# Mutating a nanobody against a peroxiredoxin

The target is a thioredoxin-dependent peroxiredoxin from Marinilabiliaceae, or possibly one domain of it. The binder is a 124-residue nanobody.

Target sequence: MKLKEKQFAPDFTATDIYGNTFRLSDLRGKKIVLGFYRNVACPFCNRRVHQLMLNSVKLKNSNAAIVFLFESSNEKLKKSTFHKGISPWPLIGDPEQEVYKKYGVGTSVMKMMRTFVSANPMKAMKEAKENGYDTEKDEDASMAMIPADFFINENFMIERAHYGKHMDDHVPLEDLLAFAEAK

Starting binder: QVQLQESGGGLVQAGGSLRLSCATSTHISSFALVAWFRQAPGKEREFVAVLKISSGSTDYANSVKNRFTISRDNAKNTVYLQMNSLKPEDTAVYYCAAILQEYWGGYGFLVPNWGQGTQVTVSS

The two are predicted to dock like this:
């Protein structure tokens, strides 16, 4: 079931790619940008990660914590030189989709089909190769996972719940930067 | 190279029925899914129906639910769209699209094979 704005964020505990225990509620008091991504090979998701890396100085100078969840395993994420560049932001593989389920994030064949007319996969694949974020495919991926983004304020309440309409639909970058930088 | 060819379009009175066919150049079992889309003049192409080949499960756009049925005939390598209770707003070029099973687990699943389209015109 989709989460609503102005509710408390569901807490969770997970293991990050380096074996460290991560608990979302340990970030209480900070702004949190929590991203639910598809698999490690998705050019749309990797474009968003690349965009965040290009803005890392702004984001690190803010009081915001940026947290990345992927449906790929920690093992597959750790093999990716590109995704290790997310450090020091938390990077967590959730191949069983346990956290995805808590946040109402899941697969949609209809939204996957919408991607074919609402986005440009061939251009995204070219951009990934040109910019160095094309990665090995993930044979275990669900294939129809739809991304989502959540802005969680300093009181651990959801301020923005963005459920993607297709595979290339992450929350607008300018909205993310505005949230992270706001005082 | 997989080829898809739609047929069965035409002019029909409102309330009537048509069956569209999507003939494929390879076995149906080689696809992960086959879908129908449509595009009315001046509008963007929209999803109509999808058939997941391995499970046989189907899904439909709300605007066509309970009026349209997607099905297949494996012996003829053909996917059908049965369109009943047709309305003037169903007027469009109908396209079939398919994703090969072998492209699961990579970027290829995001690039479907498209047919050329077949015109459906529903008069009032």

The target's site combines a methionine-rich helical surface, from Val109 to Met125, with nearby Pro43 and Phe44 and loops bearing Arg38, Asp138, Met143 and Met167. Numbering is sequential along each chain and follows no antibody scheme.

All structures and binding outcomes here are computed, with no measurements behind them. Each trial mutates the working design, the best binder so far.

## Trial 1: D59E

Problem: Say whether D59E is predicted to hurt or help binding.

Solution: Neither. In CDR2, Asp59 grazes target Met110, and the longer glutamate also brushes target Val109. Neither hydrophobic neighbour offers the acid a partner, which may explain the tie. Asp59 stays.

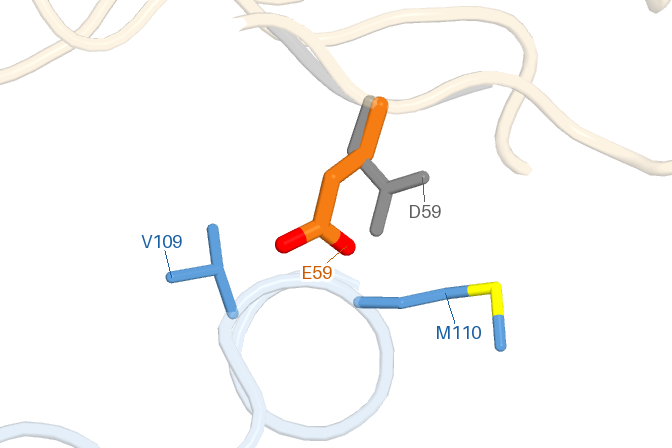
D59E beside target Val109 and Met110, with the old side chain gray, the new one orange and target residues blue. These views use one predicted model apiece and draw its polar contacts as dashes; the text counts only contacts that most of the models share.

## Trial 2: P112R

Problem: Does P112R bring about stronger predicted binding than the working design's?

Solution: No, predicted binding weakens. The binder's Pro112, in CDR3, rests against target Phe116, whereas arginine cannot be placed with confidence. A flexible, charged side chain may suit this nonpolar spot poorly, though the structure cannot confirm that. Proline stays.

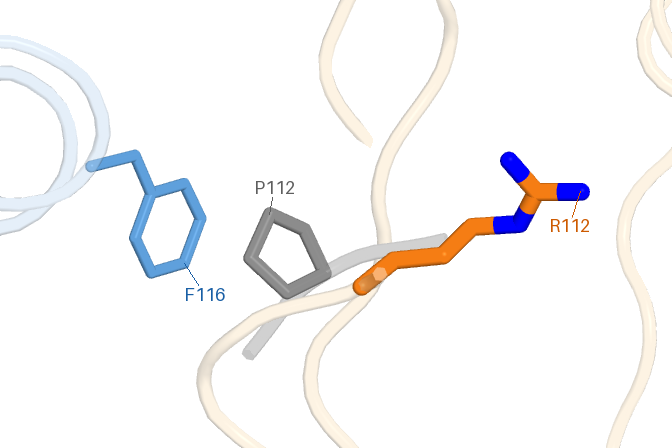
P112R with target Phe116.

## Trial 3: Y107G

Problem: Assess whether the Y107G variant is likely to gain or lose affinity.

Solution: Likely neither; predicted affinity holds. Tyr107 in CDR3 lies against target Ala41, Pro43 and Met125. Glycine gives up that packing but forms a backbone-to-backbone hydrogen bond with target Asp138, plausibly an even trade. Tyrosine remains.

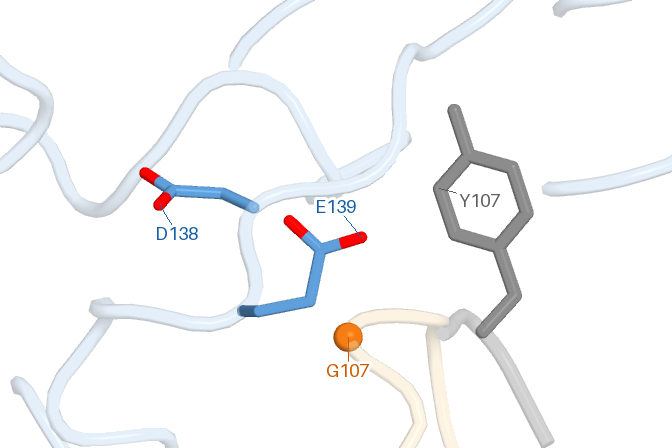
Y107G near target Asp138 and Glu139, with the old binder laid onto the new pose.

## Trial 4: K52Q

Problem: Say whether K52Q in CDR2 is predicted to hurt or help binding.

Solution: It helps. Lys52 packs against target Val109. Glutamine only grazes that residue, but the binder's Asp59 now settles onto target Met110. Removing a positive charge beside a hydrophobic surface may be the benefit. K52Q joins the working design.

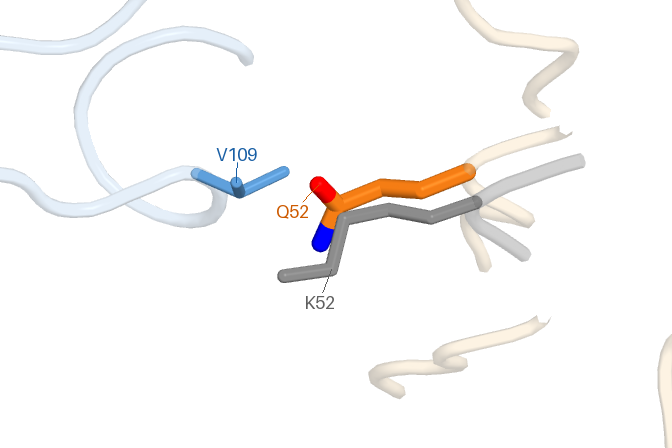
K52Q beside target Val109.

## Trial 5: Q52R

Problem: Does Q52R strengthen predicted binding?

Solution: No, it weakens. Both side chains merely skim target Val109, so contacts do not explain the loss. Since lysine also trails glutamine, a long, positive side chain seems unwelcome here. Gln52 stays.

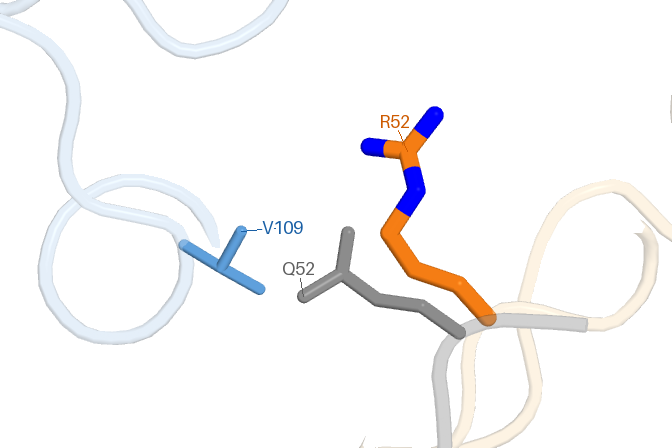
Q52R beside target Val109.

## Trial 6: L33V

Problem: Assess whether the L33V variant is likely to gain or lose affinity.

Solution: Likely to gain, by prediction. This CDR1 position contacts target Met113 with either side chain. With valine, the binder's Ala35 also reaches Met113, and Gln52 packs against target Val109. The shorter side chain may let the surfaces close together. L33V is kept.

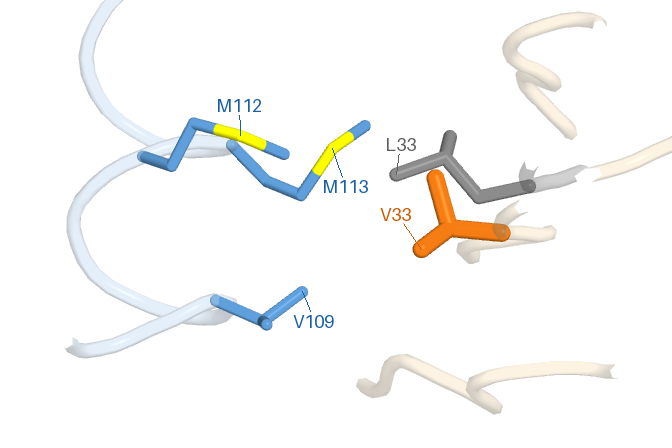
L33V with target Val109, Met112 and Met113.

## Trial 7: G106K

Problem: Say whether G106K in CDR3 is predicted to hurt or help binding.

Solution: Neither. Gly106 lightly touches target Lys137, Asp138 and Met143. Lysine brushes the acidic Asp138 and Glu139 without forming a salt bridge. Binder Val33 gains packing on target Val109, and binder Phe109 on target Pro43, to no net effect. Glycine stays.

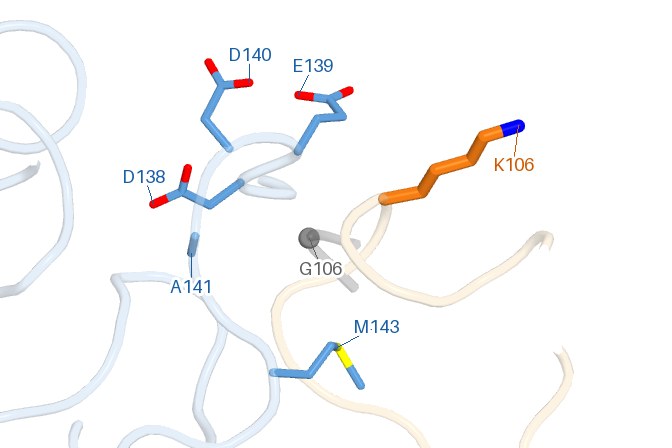
G106K near target Asp138, Glu139 and Met143.

## Trial 8: G108D

Problem: Does G108D bring about stronger predicted binding?

Solution: No, it matches the working design. Neither glycine nor aspartate at this CDR3 position keeps a steady hold on the target, so the added charge seems to have nothing to act on. Gly108 stays.

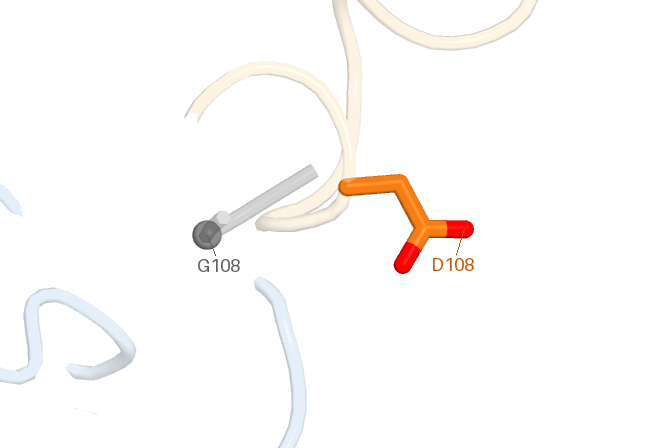
G108D, with the old binder laid onto the new pose and no target residue close enough to draw.

## Trial 9: F31L+F109V+L110P

Problem: Assess whether the F31L+F109V+L110P variant is likely to gain or lose affinity.

Solution: A gain is predicted. In the working design, CDR3's Phe109 has no stable contact, and Leu110 only skims target Phe116 and Pro121. The new Val109 nestles against target Pro43, Phe44 and Pro121, while Pro110 meets target Met112 and Met143. The binder's Gly108 gains a backbone hydrogen bond to target Arg38, and Val33 packs against target Val109. Position 31, in CDR1, makes no lasting contact either way.

Compact hydrophobic residues may seat CDR3 better, but no single mutation can take the credit. All three are carried forward.

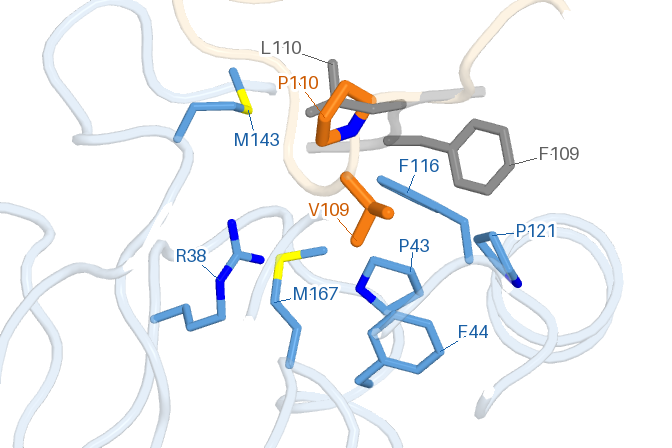
F109V and L110P among target Arg38, Pro43, Phe44, Phe116, Pro121, Met143 and Met167.

## Trial 10: Y107G

Problem: Say whether Y107G is predicted to hurt or help the current working design.

Solution: It helps. Tyr107 now only grazes target Lys137. Glycine lies lightly along target Asn39, Ala41, Asp138 and Ala141 to Met143. Binder Val109 adds target Phe116 and Met167, and binder Val111 reaches target Pro121, although Ile99 leaves Phe116.

Unlike in trial 3, tyrosine has little packing to give up, and its removal may let the altered loop sit closer. Y107G is kept.

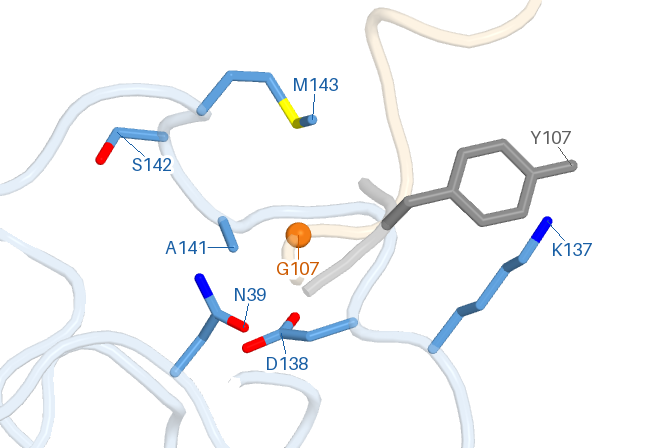
Y107G near target Asn39, Lys137, Asp138, Ala141, Ser142 and Met143.

## Trial 11: Q52Y

Problem: Does Q52Y strengthen predicted binding?

Solution: No, it weakens greatly. Gln52 packs against target Val109, whereas tyrosine finds no steady contact. The ring may be too bulky to fit, so being uncharged is evidently not enough. Gln52 stays.

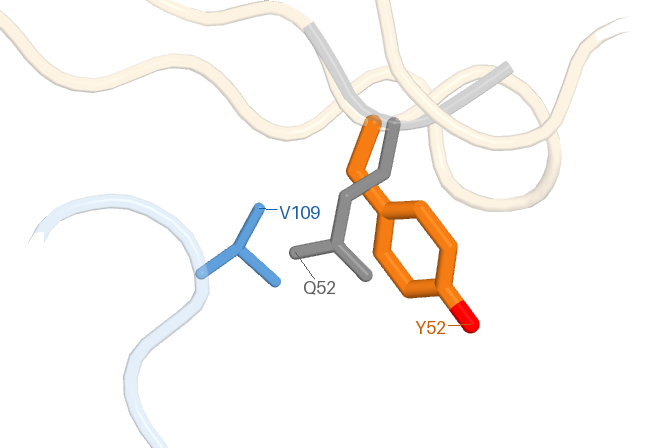
Q52Y with target Val109.

## Trial 12: G106S+G107L+V111I

Problem: Assess whether the G106S+G107L+V111I variant is likely to gain or lose affinity.

Solution: Likely to lose, by prediction. Ser106 lacks Gly106's backbone hydrogen bond to target Asp138 and just brushes Lys137. Leu107 leaves the target loops and grazes Met125. Ile111 extends valine's contact with target Pro121 to Met122 and Met125, but binder Val109 loses target Met167 and binder Pro112 loses target Met113.

Replacing the glycines may displace CDR3, though the mutations cannot be judged separately. None is kept.

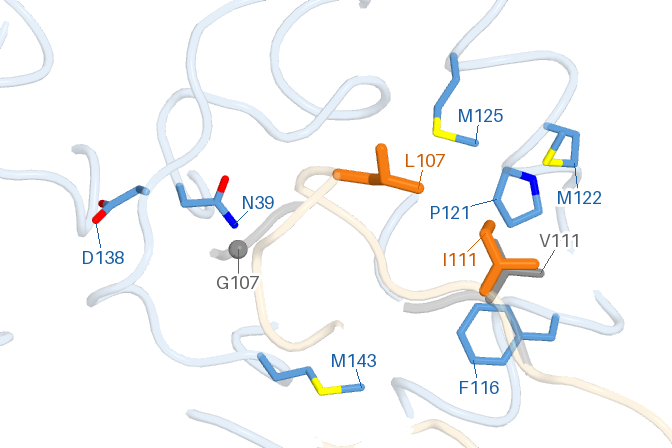
V111I and G107L with target Asn39, Pro121, Met122, Met125, Asp138 and Met143.

## Trial 13: P112L

Problem: Say whether P112L is predicted to hurt or help binding.

Solution: Neither. Leucine covers target Met113 and Phe116 as proline does. Binder Val50 gains target Met113 and binder Pro110 gains Phe116, while Val111 loses target Pro121. Nonpolar packing seems to matter more here than proline's ring. Pro112 stays.

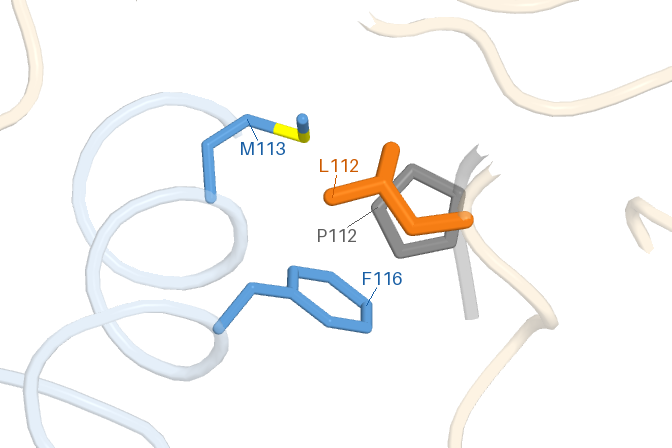
P112L against target Met113 and Phe116.

## Trial 14: G105Y

Problem: Does G105Y in CDR3 bring about stronger predicted binding?

Solution: No, it is about the same. Gly105 skims target Met143, while tyrosine leans on target Glu139. Covering a charged loop residue probably earns little. Glycine stays.

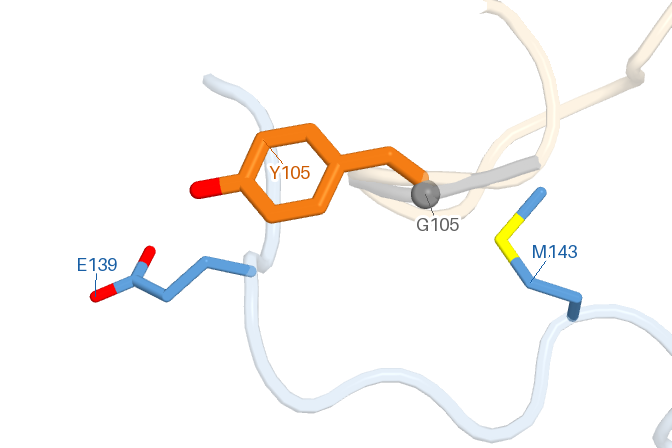
G105Y near target Glu139 and Met143.

## Trial 15: V50D+G106H+P112W

Problem: Assess whether the V50D+G106H+P112W variant is likely to gain or lose affinity.

Solution: A large loss is predicted. In CDR2, Val50 packs against target Val109 and Met110, which aspartate only grazes. His106 trades the backbone bond to target Asp138 for glancing contacts. Trp112 still covers target Met113 and Phe116, and binder Pro110 gains Phe116. However, binder Ala35, Phe47 and Val109 lose target Met113, Arg114 and Met167, respectively.

An acid facing the hydrophobic helix is a plausible cause, but it is not tested alone. All three are dropped.

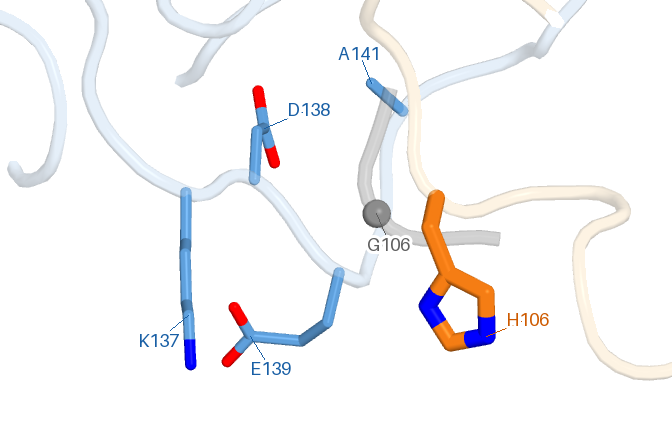
G106H near target Lys137, Asp138, Glu139 and Ala141.

## Trial 16: P112G

Problem: Say whether P112G is predicted to hurt or help binding.

Solution: It hurts badly. Glycine loses proline's contact with target Met113 and hardly reaches Phe116. Binder Val109 loses target Phe116 and Met167, and Val111 loses target Pro121. Binder Ile99 and Trp114 move onto Phe116, and Pro110 onto Met167, without making up the loss. Since leucine is tolerated, the missing nonpolar side chain is the likely cause. Pro112 stays.

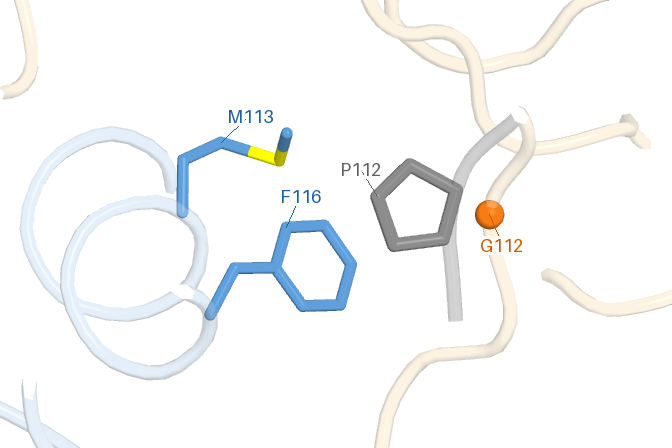
P112G with target Met113 and Phe116.

## Trial 17: G107W

Problem: Does G107W strengthen predicted binding?

Solution: No, it weakens. Tryptophan replaces glycine's light contacts with packing on target Lys137 and Met143. However, binder Gly108 loses a backbone hydrogen bond to target Asn39, binder Val109 loses Met167, and Val111 loses Pro121. Bulk here probably pushes the neighbouring residues out of place. Gly107 stays.

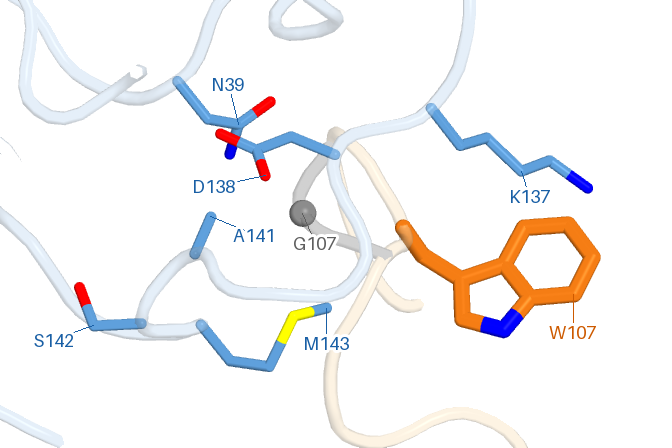
G107W near target Asn39, Lys137, Asp138, Ala141, Ser142 and Met143.

## The final design

The best design comes from trial 10 and carries F31L+L33V+K52Q+Y107G+F109V+L110P. Its predicted binding is far better than the starting binder's, and its interface is modelled with confidence.

Final binder: QVQLQESGGGLVQAGGSLRLSCATSTHISSLAVVAWFRQAPGKEREFVAVLQISSGSTDYANSVKNRFTISRDNAKNTVYLQMNSLKPEDTAVYYCAAILQEYWGGGGVPVPNWGQGTQVTVSS

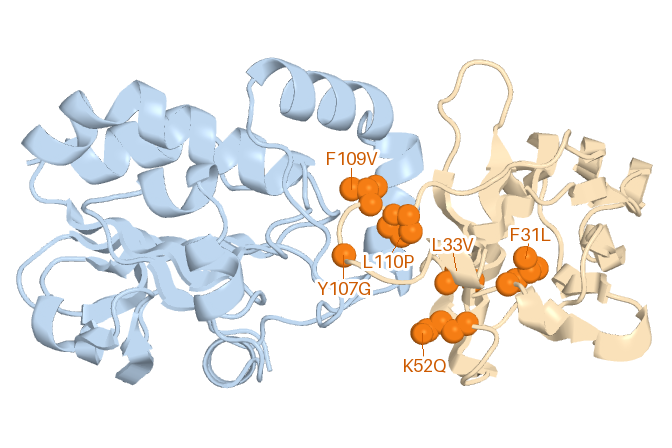
The whole final complex, with the target pale blue, the binder pale orange and side chains that differ from the start as orange spheres.

## What this target wants

The predictions favor close hydrophobic cover of the target's helical surface from Val109 to Val117. The binder supplies it with small Val33, Ala35 and Val50, supported by framework Phe37, Arg45, Phe47 and Trp114. At position 52, glutamine is preferred over lysine, arginine or tyrosine.

In CDR3, they favor compact nonpolar residues. Binder Val109 sits among target Pro43, Phe44, Phe116, Pro121 and Met167, with Val111 also on Pro121. Binder Pro110 and Trp104 meet target Met112 and Met143. Binder position 112 needs a nonpolar side chain, such as proline or leucine, against target Met113 and Phe116. Glycine suits position 107 in this loop, where the flanking Gly106 and Gly108 make backbone hydrogen bonds to target Asp138, Arg38 and Asn39.

The predictions argue against bulk at binder position 107, glycine or arginine at 112 and, less certainly, an acid at 50. The single mutations tried at 59, 105, 106 and 108 make little difference, and extra contact at one position can cost more than it gains when its neighbours lose theirs.